How do you grip a surface crowded with carboxylates? This site, on a Toprim domain-containing protein from Bacilli, presents several glutamates, with an arginine, a proline and a phenylalanine among them. Burying a charge costs hydration, so a binder has to repay that cost or leave the charge exposed.

The target sequence: MKVIVVEGKSDKLRIAPLIAEPVTILCTNGTVSATRLEELLQPYEGQDMIILVDADSSGDKLRKLVKREFPEANHFYIDRRYKEVATTPLRILKDVLITANIQVNKLLIEG

The starting design, a 63-residue helical minibinder: MSPEEIKRIKNILYRAIRAVMRFLRAQIAELAERGGDPREVRRLDREVERAKDAGFAEVERIQ

Predicted structure:
């Protein structure tokens, strides 16, 4: 089983339609402490943890906390020019998900 | 061992260390709730955190 960690619901809403396999998507919603991170992730220990958060200072802080508390988590990044997962082009997000070994929808028709 | 087996063992060890840390933090929180000295509570919290960091560092070095 795989779990993807994003920062907010807008990020989750952006990536969920791209995914073609069962995956739990968790939102940190401004988590700033080890205790809150533990509460969020503890039920998913033993699953493949994929960290995909915003390319900004809040995302950087969250990654640092995850690296300290859950060193086994796998980190994937969007280019900093896009700043947020929610505003990253869908094709870029699909490429990141593929790199993270997540099945994605083969055809997305977007105008 | 294969790199894959090493990674599996490391992940088991990280989980085991976190489980022990959860138990210890709960014991310290109980002490604080029963009126334990706040300075001693903070000292114990720091010691538990140092033990976690040391344990994770040992796991990281496994090859």

All structures and binding effects here are computed by a model, not measured. Each candidate is built on the current lead, initially the starting design, and compared with it.

The first candidate combines R22N and F56E. On binder helix 1, Arg22 forms salt bridges with target Glu38 and Glu45, while Phe56 on helix 2 lies against target Glu69 and Pro71. The model estimates that the pair greatly diminishes binding. Asn22 retains only a hydrogen bond to Glu38, and Glu56 grazes the target. Lost charge pairing and lost packing could both contribute.

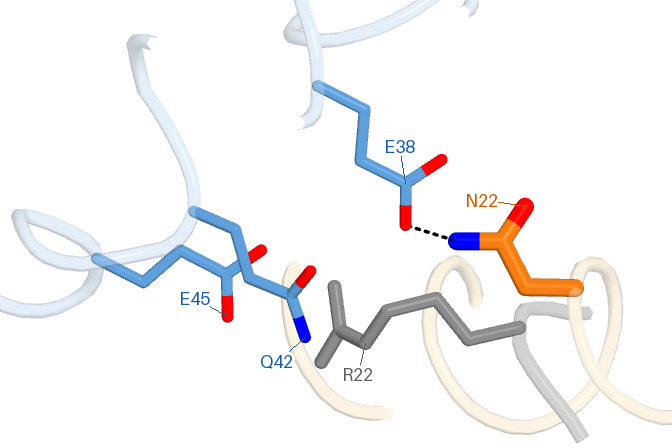
R22N near target Glu38, Gln42 and Glu45, with the old side chain gray, the new one orange and target residues blue. The close-ups each come from a single predicted structure, whose polar contacts are dashed; the text goes by what most predictions agree on, which may be fewer bonds.

Next come Y14H and R18V, both on helix 1. Tyr14 rests on target Pro71 and Glu72. Arg18 pairs with target Glu45 and Glu72, hydrogen-bonds to the Glu69 backbone and leans on Phe70. This variant is predicted to be a far weaker binder. The model cannot place it reliably, so there are no new contacts to read, though valine could not supply arginine's polar bonds.

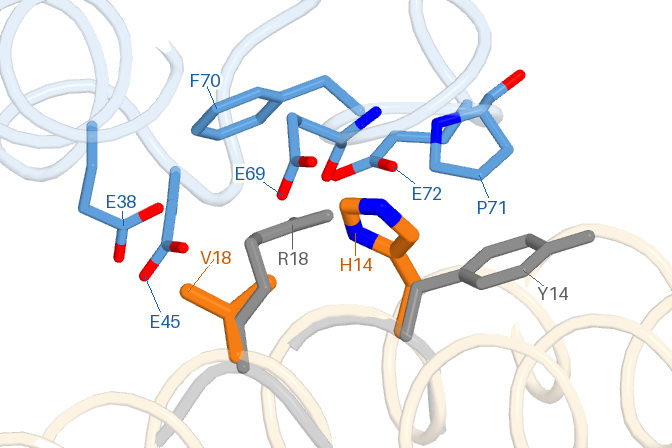
R18V and Y14H laid onto the earlier pose, near target Glu45, Phe70, Pro71 and Glu72.

R18Q with K52E changes that same arginine along with helix 2's Lys52, which pairs with target Glu69 and sits near Arg68. The mutant should bind far less avidly than the current lead. Its placement is uncertain, but removing two positive charges and adding a negative one plausibly suits this acidic site poorly.

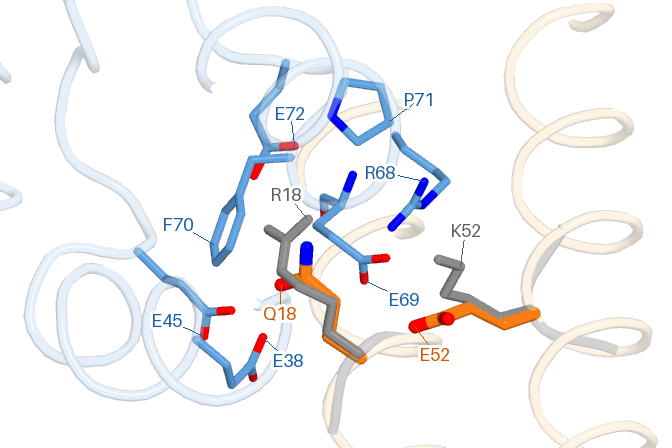
R18Q and K52E laid onto the earlier pose, near target Glu45, Arg68, Glu69 and Glu72.

R15I replaces a helix 1 arginine that lies against target Glu45 and Gly46 without forming a salt bridge. Following this edit, the binder is expected to bind more strongly, and it becomes the current lead. Ile15 still touches Glu45. Perhaps a compact hydrocarbon covers the glutamate's methylenes at less cost than a flexible, charged chain.

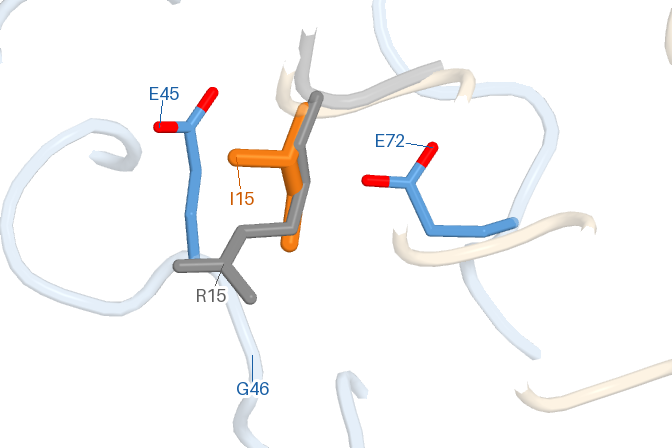
R15I beside target Glu45, Gly46 and Glu72.

Now take I12R and R25K, on helix 1. Ile12 has no persistent target contact, and Arg25 pairs with target Glu38 in the current lead. Of the two designs, the variant is predicted to bind tighter, so both edits carry forward. Neither new side chain holds a steady contact, although binder Glu49 gains a salt bridge to target Arg68. The contacts do not clearly explain the gain.

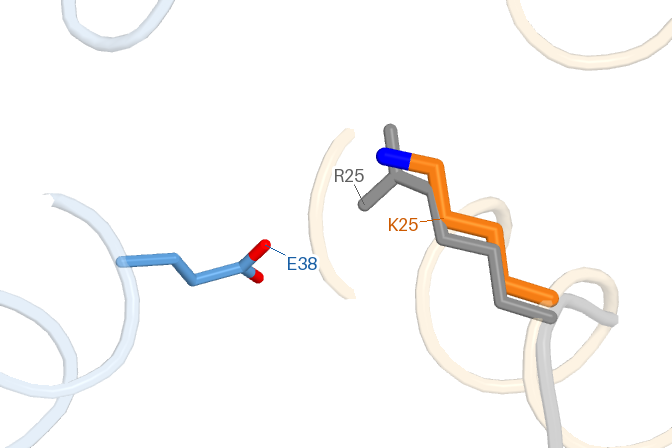
R25K near target Glu38.

I15A and F56M alter the isoleucine on target Glu45 and the ring on target Glu69 and Pro71. The model estimates a large drop in binding. Ala15 still touches Glu45, but Met56 keeps only Pro71, and binder Arg22 loses its Glu45 salt bridge. Reduced nonpolar coverage at either position may be responsible.

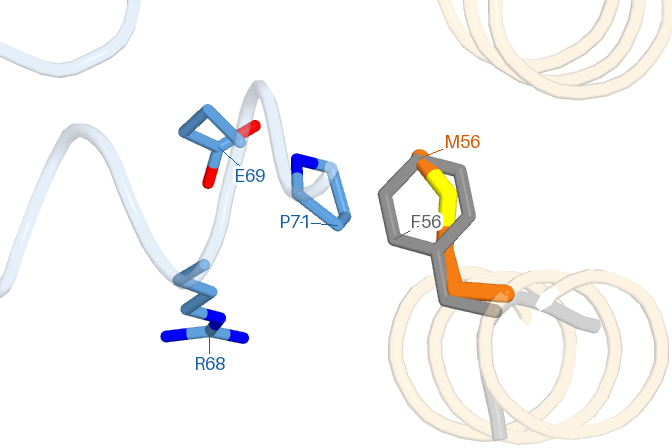
F56M beside target Arg68, Glu69 and Pro71.

R18Y and K25L replace the arginine bridging target Glu45 and Glu72 and a lysine with no steady partner. The result is predicted to be a much weaker binder, with no dependable docking arrangement. Tyrosine offers bulk and a hydroxyl, but presumably cannot stand in for a cation between two carboxylates.

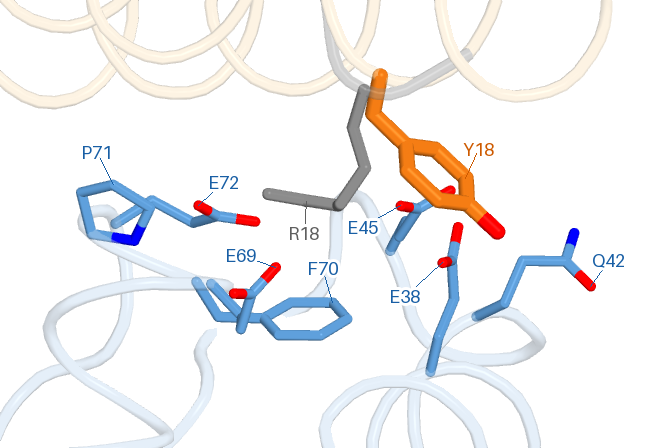
R18Y laid onto the earlier pose, near target Glu45, Glu69, Phe70 and Glu72.

E49M with F56E changes two helix 2 residues: Glu49, which pairs with target Arg68 but lies close to Glu69, and the phenylalanine covering Glu69 and Pro71. This mutant should bind less avidly. Both replacements only brush the target, and binder Lys52 trades its Glu69 salt bridge for a hydrogen bond to the Arg68 backbone. A carboxylate is probably a poor cover for proline.

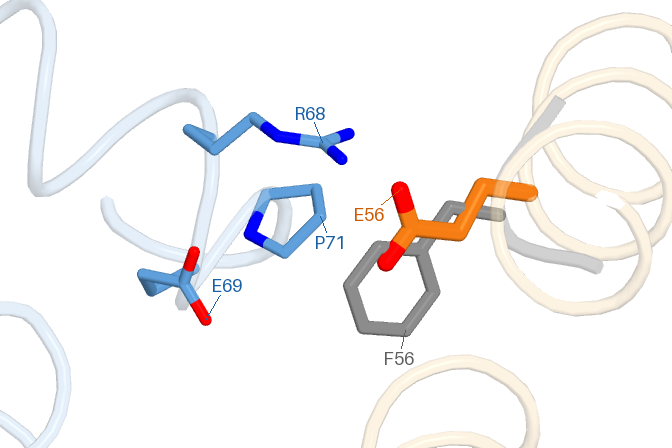
F56E beside target Arg68, Glu69 and Pro71.

D53L and F56V again involve that ring, along with helix 2's Asp53, another partner of target Arg68. Following these edits, modelled binding is weaker. Leu53 finds no lasting contact, and Val56 reaches Pro71 but not Glu69. Hydrophobicity alone seems insufficient without the right reach.

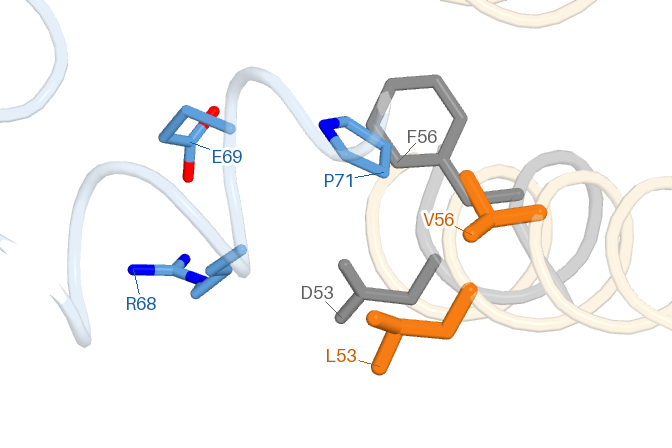
F56V and D53L near target Arg68, Glu69 and Pro71.

D53N on its own swaps the aspartate paired with target Arg68 for its neutral amide. Variant and current lead are predicted to bind about the same, so the lead stays. Asn53 has no steady contact, and binder Glu49 also lets go of Arg68. Those salt bridges apparently add little, perhaps because water competes well for them.

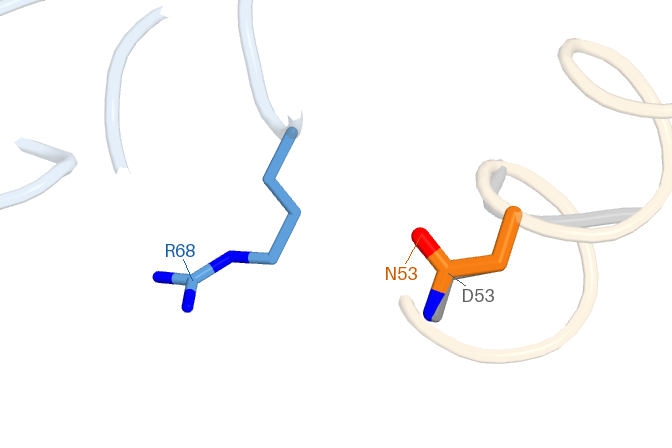
D53N near target Arg68.

E49K reverses the binder charge lying by target Arg68 and Glu69. The model estimates essentially unchanged binding, and the edit is not kept. Lys49 engages neither residue, while binder Lys25 picks up target Glu38. Position 49 looks peripheral, since either charge serves.

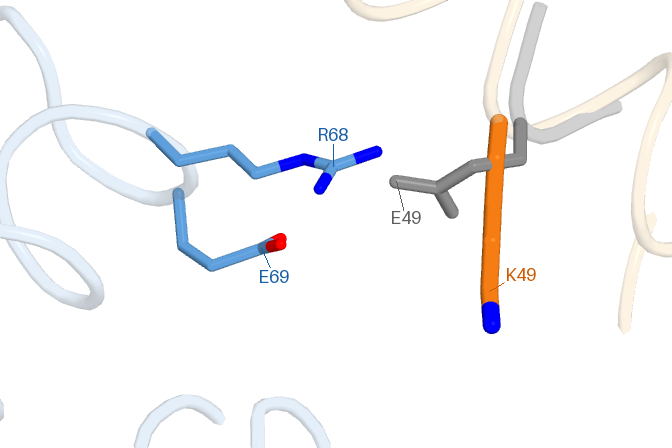
E49K near target Arg68 and Glu69.

I15N and F56N put amides where binder side chains pack against target Glu45, Glu69 and Pro71. This candidate is predicted to be a far weaker binder. Asn15 only skims the surface, and Asn56 retains just Pro71. Short polar groups likely cover these patches poorly, though the two effects cannot be separated.

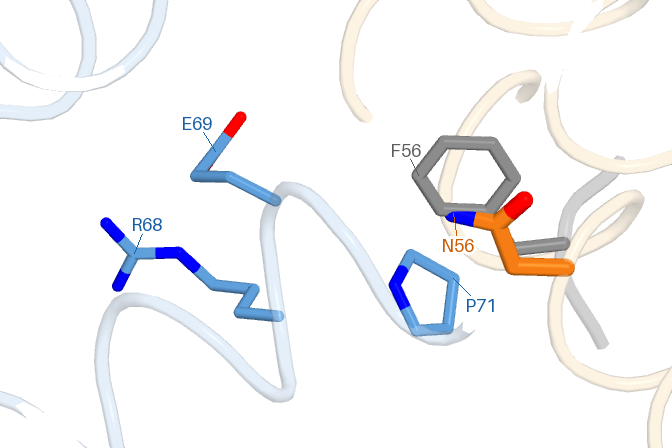
F56N beside target Arg68, Glu69 and Pro71.

N11T and D53Y change helix 1's Asn11, which rests on target Glu72, and the aspartate paired with target Arg68. The mutant should bind more avidly, and it becomes the current lead. Thr11 keeps the Glu72 contact, while Tyr53 both packs against and hydrogen-bonds to Arg68 and Glu69. A ring with a hydroxyl suits long side chains with charged tips, making tyrosine the likelier contributor, but neither edit is tested alone.

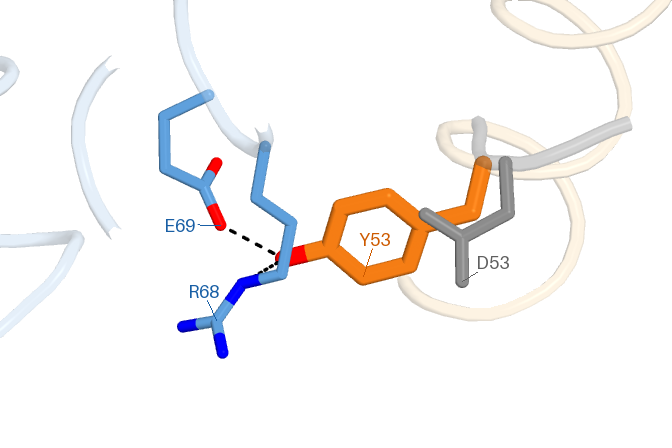
D53Y beside target Arg68 and Glu69.

K7Y and R18K replace helix 1's Lys7, hydrogen-bonded to target Asn74, and the arginine spanning target Glu45 and Glu72. Following these edits, expected binding is weaker. Tyr7 keeps its Asn74 bond and adds packing there, plus a bond to the Glu72 backbone. Lys18 preserves the arginine's polar contacts but loses Phe70, and binder Phe56 slips off Glu69. This suggests that arginine's flat guanidinium matters beyond its charge, although Tyr7 could share the blame.

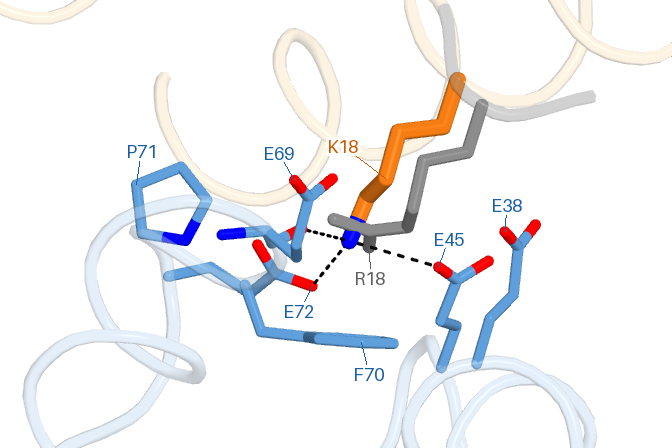
R18K among target Glu45, Glu69, Phe70 and Glu72.

R18V with R22F exchanges both binder arginines that pair with target Glu38, Glu45 and Glu72 for hydrocarbons. Against the current lead, the variant is predicted to bind far more weakly. The model settles on no trustworthy arrangement, plausibly because that acidic cluster loses its counter-charges.

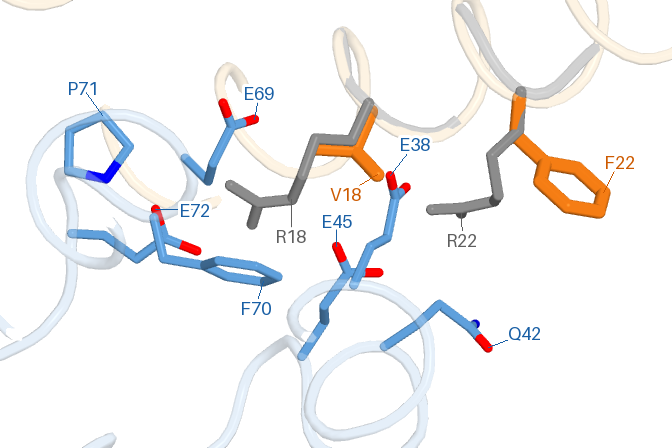
R18V and R22F laid onto the earlier pose, near target Glu38, Glu45 and Glu72.

Y14E and Y53Q replace two binder tyrosines, one on target Pro71 and Glu72, the other on target Arg68 and Glu69. The model estimates that this sharply diminishes binding. Glu14 still touches both neighbors but brings a negative charge close to Glu72, and Gln53 holds Arg68 without Glu69. Repulsion and lost aromatic surface are both reasonable explanations.

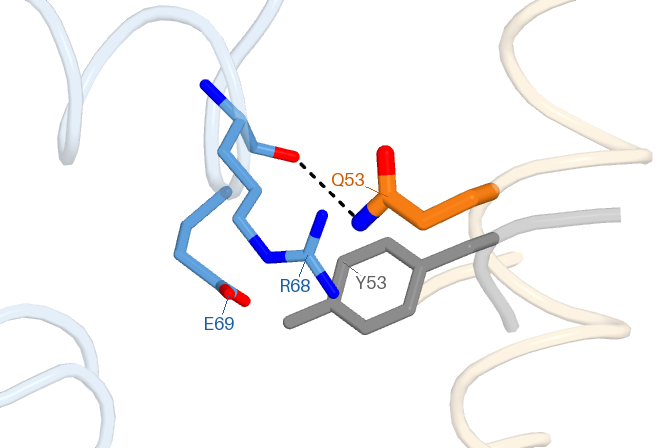
Y53Q beside target Arg68 and Glu69.

T11V and I15R change the binder residues resting on target Glu72 and Glu45, respectively. This variant is predicted to be a weaker binder. Val11 keeps its contact, and Arg15 even gains a salt bridge to Glu45. The result agrees with the earlier preference for isoleucine, perhaps because Arg18 and Arg22 already serve that carboxylate, but the valine may also contribute.

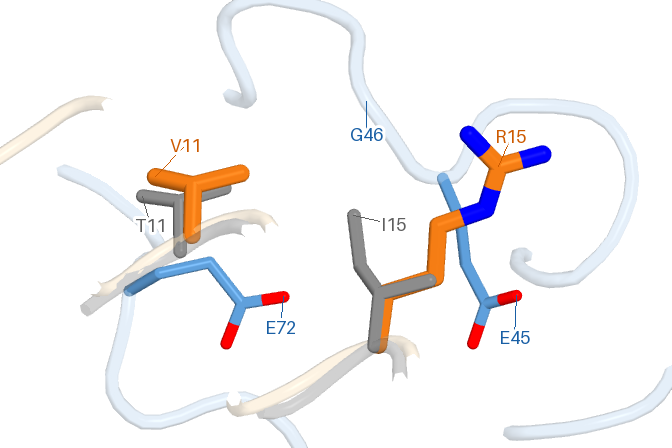
I15R and T11V near target Glu45, Gly46 and Glu72.

The best design overall carries N11T, I12R, R15I, R25K and D53Y. It has a confidently modelled interface and is predicted to bind far better than the starting design.

Its sequence: MSPEEIKRIKTRLYIAIRAVMRFLKAQIAELAERGGDPREVRRLDREVERAKYAGFAEVERIQ

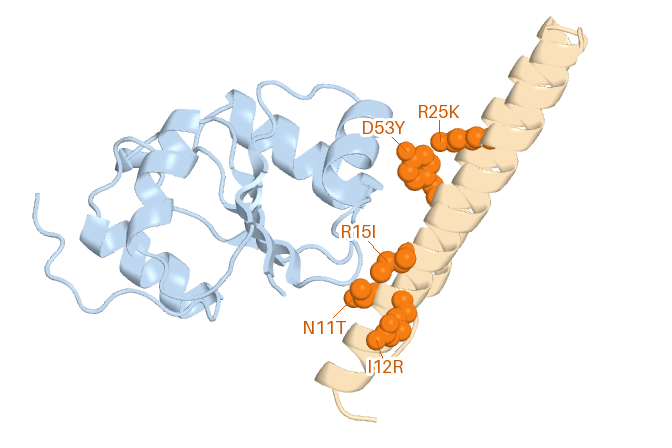
The final complex, with the target pale blue, the binder pale orange and side chains that differ from the start as orange spheres.

For this target, the predictions favor positive charge placed precisely and surrounded by packing. Binder Arg18 belongs between target Glu45 and Glu72, touching Phe70, with Arg22 spanning Glu38 and Glu45. Every candidate replacing either does worse in the model, though always alongside another edit. With the same caveat, the predictions favor aromatic rings around the target's Arg68 to Glu72 stretch: Tyr14 on Pro71 and Glu72, Phe56 on Glu69 and Pro71, and Tyr53 on Arg68 and Glu69.

At binder position 15, isoleucine is preferred to arginine, the only gain traced to a single edit. Lys52, Thr11 and Lys7 supply supporting contacts, while position 49 tolerates either charge. The predictions argue against uncharged residues at 18 and 22, smaller or nonaromatic replacements for the rings, and new carboxylates facing the target's glutamates. They also caution against assuming that one more salt bridge will improve predicted binding.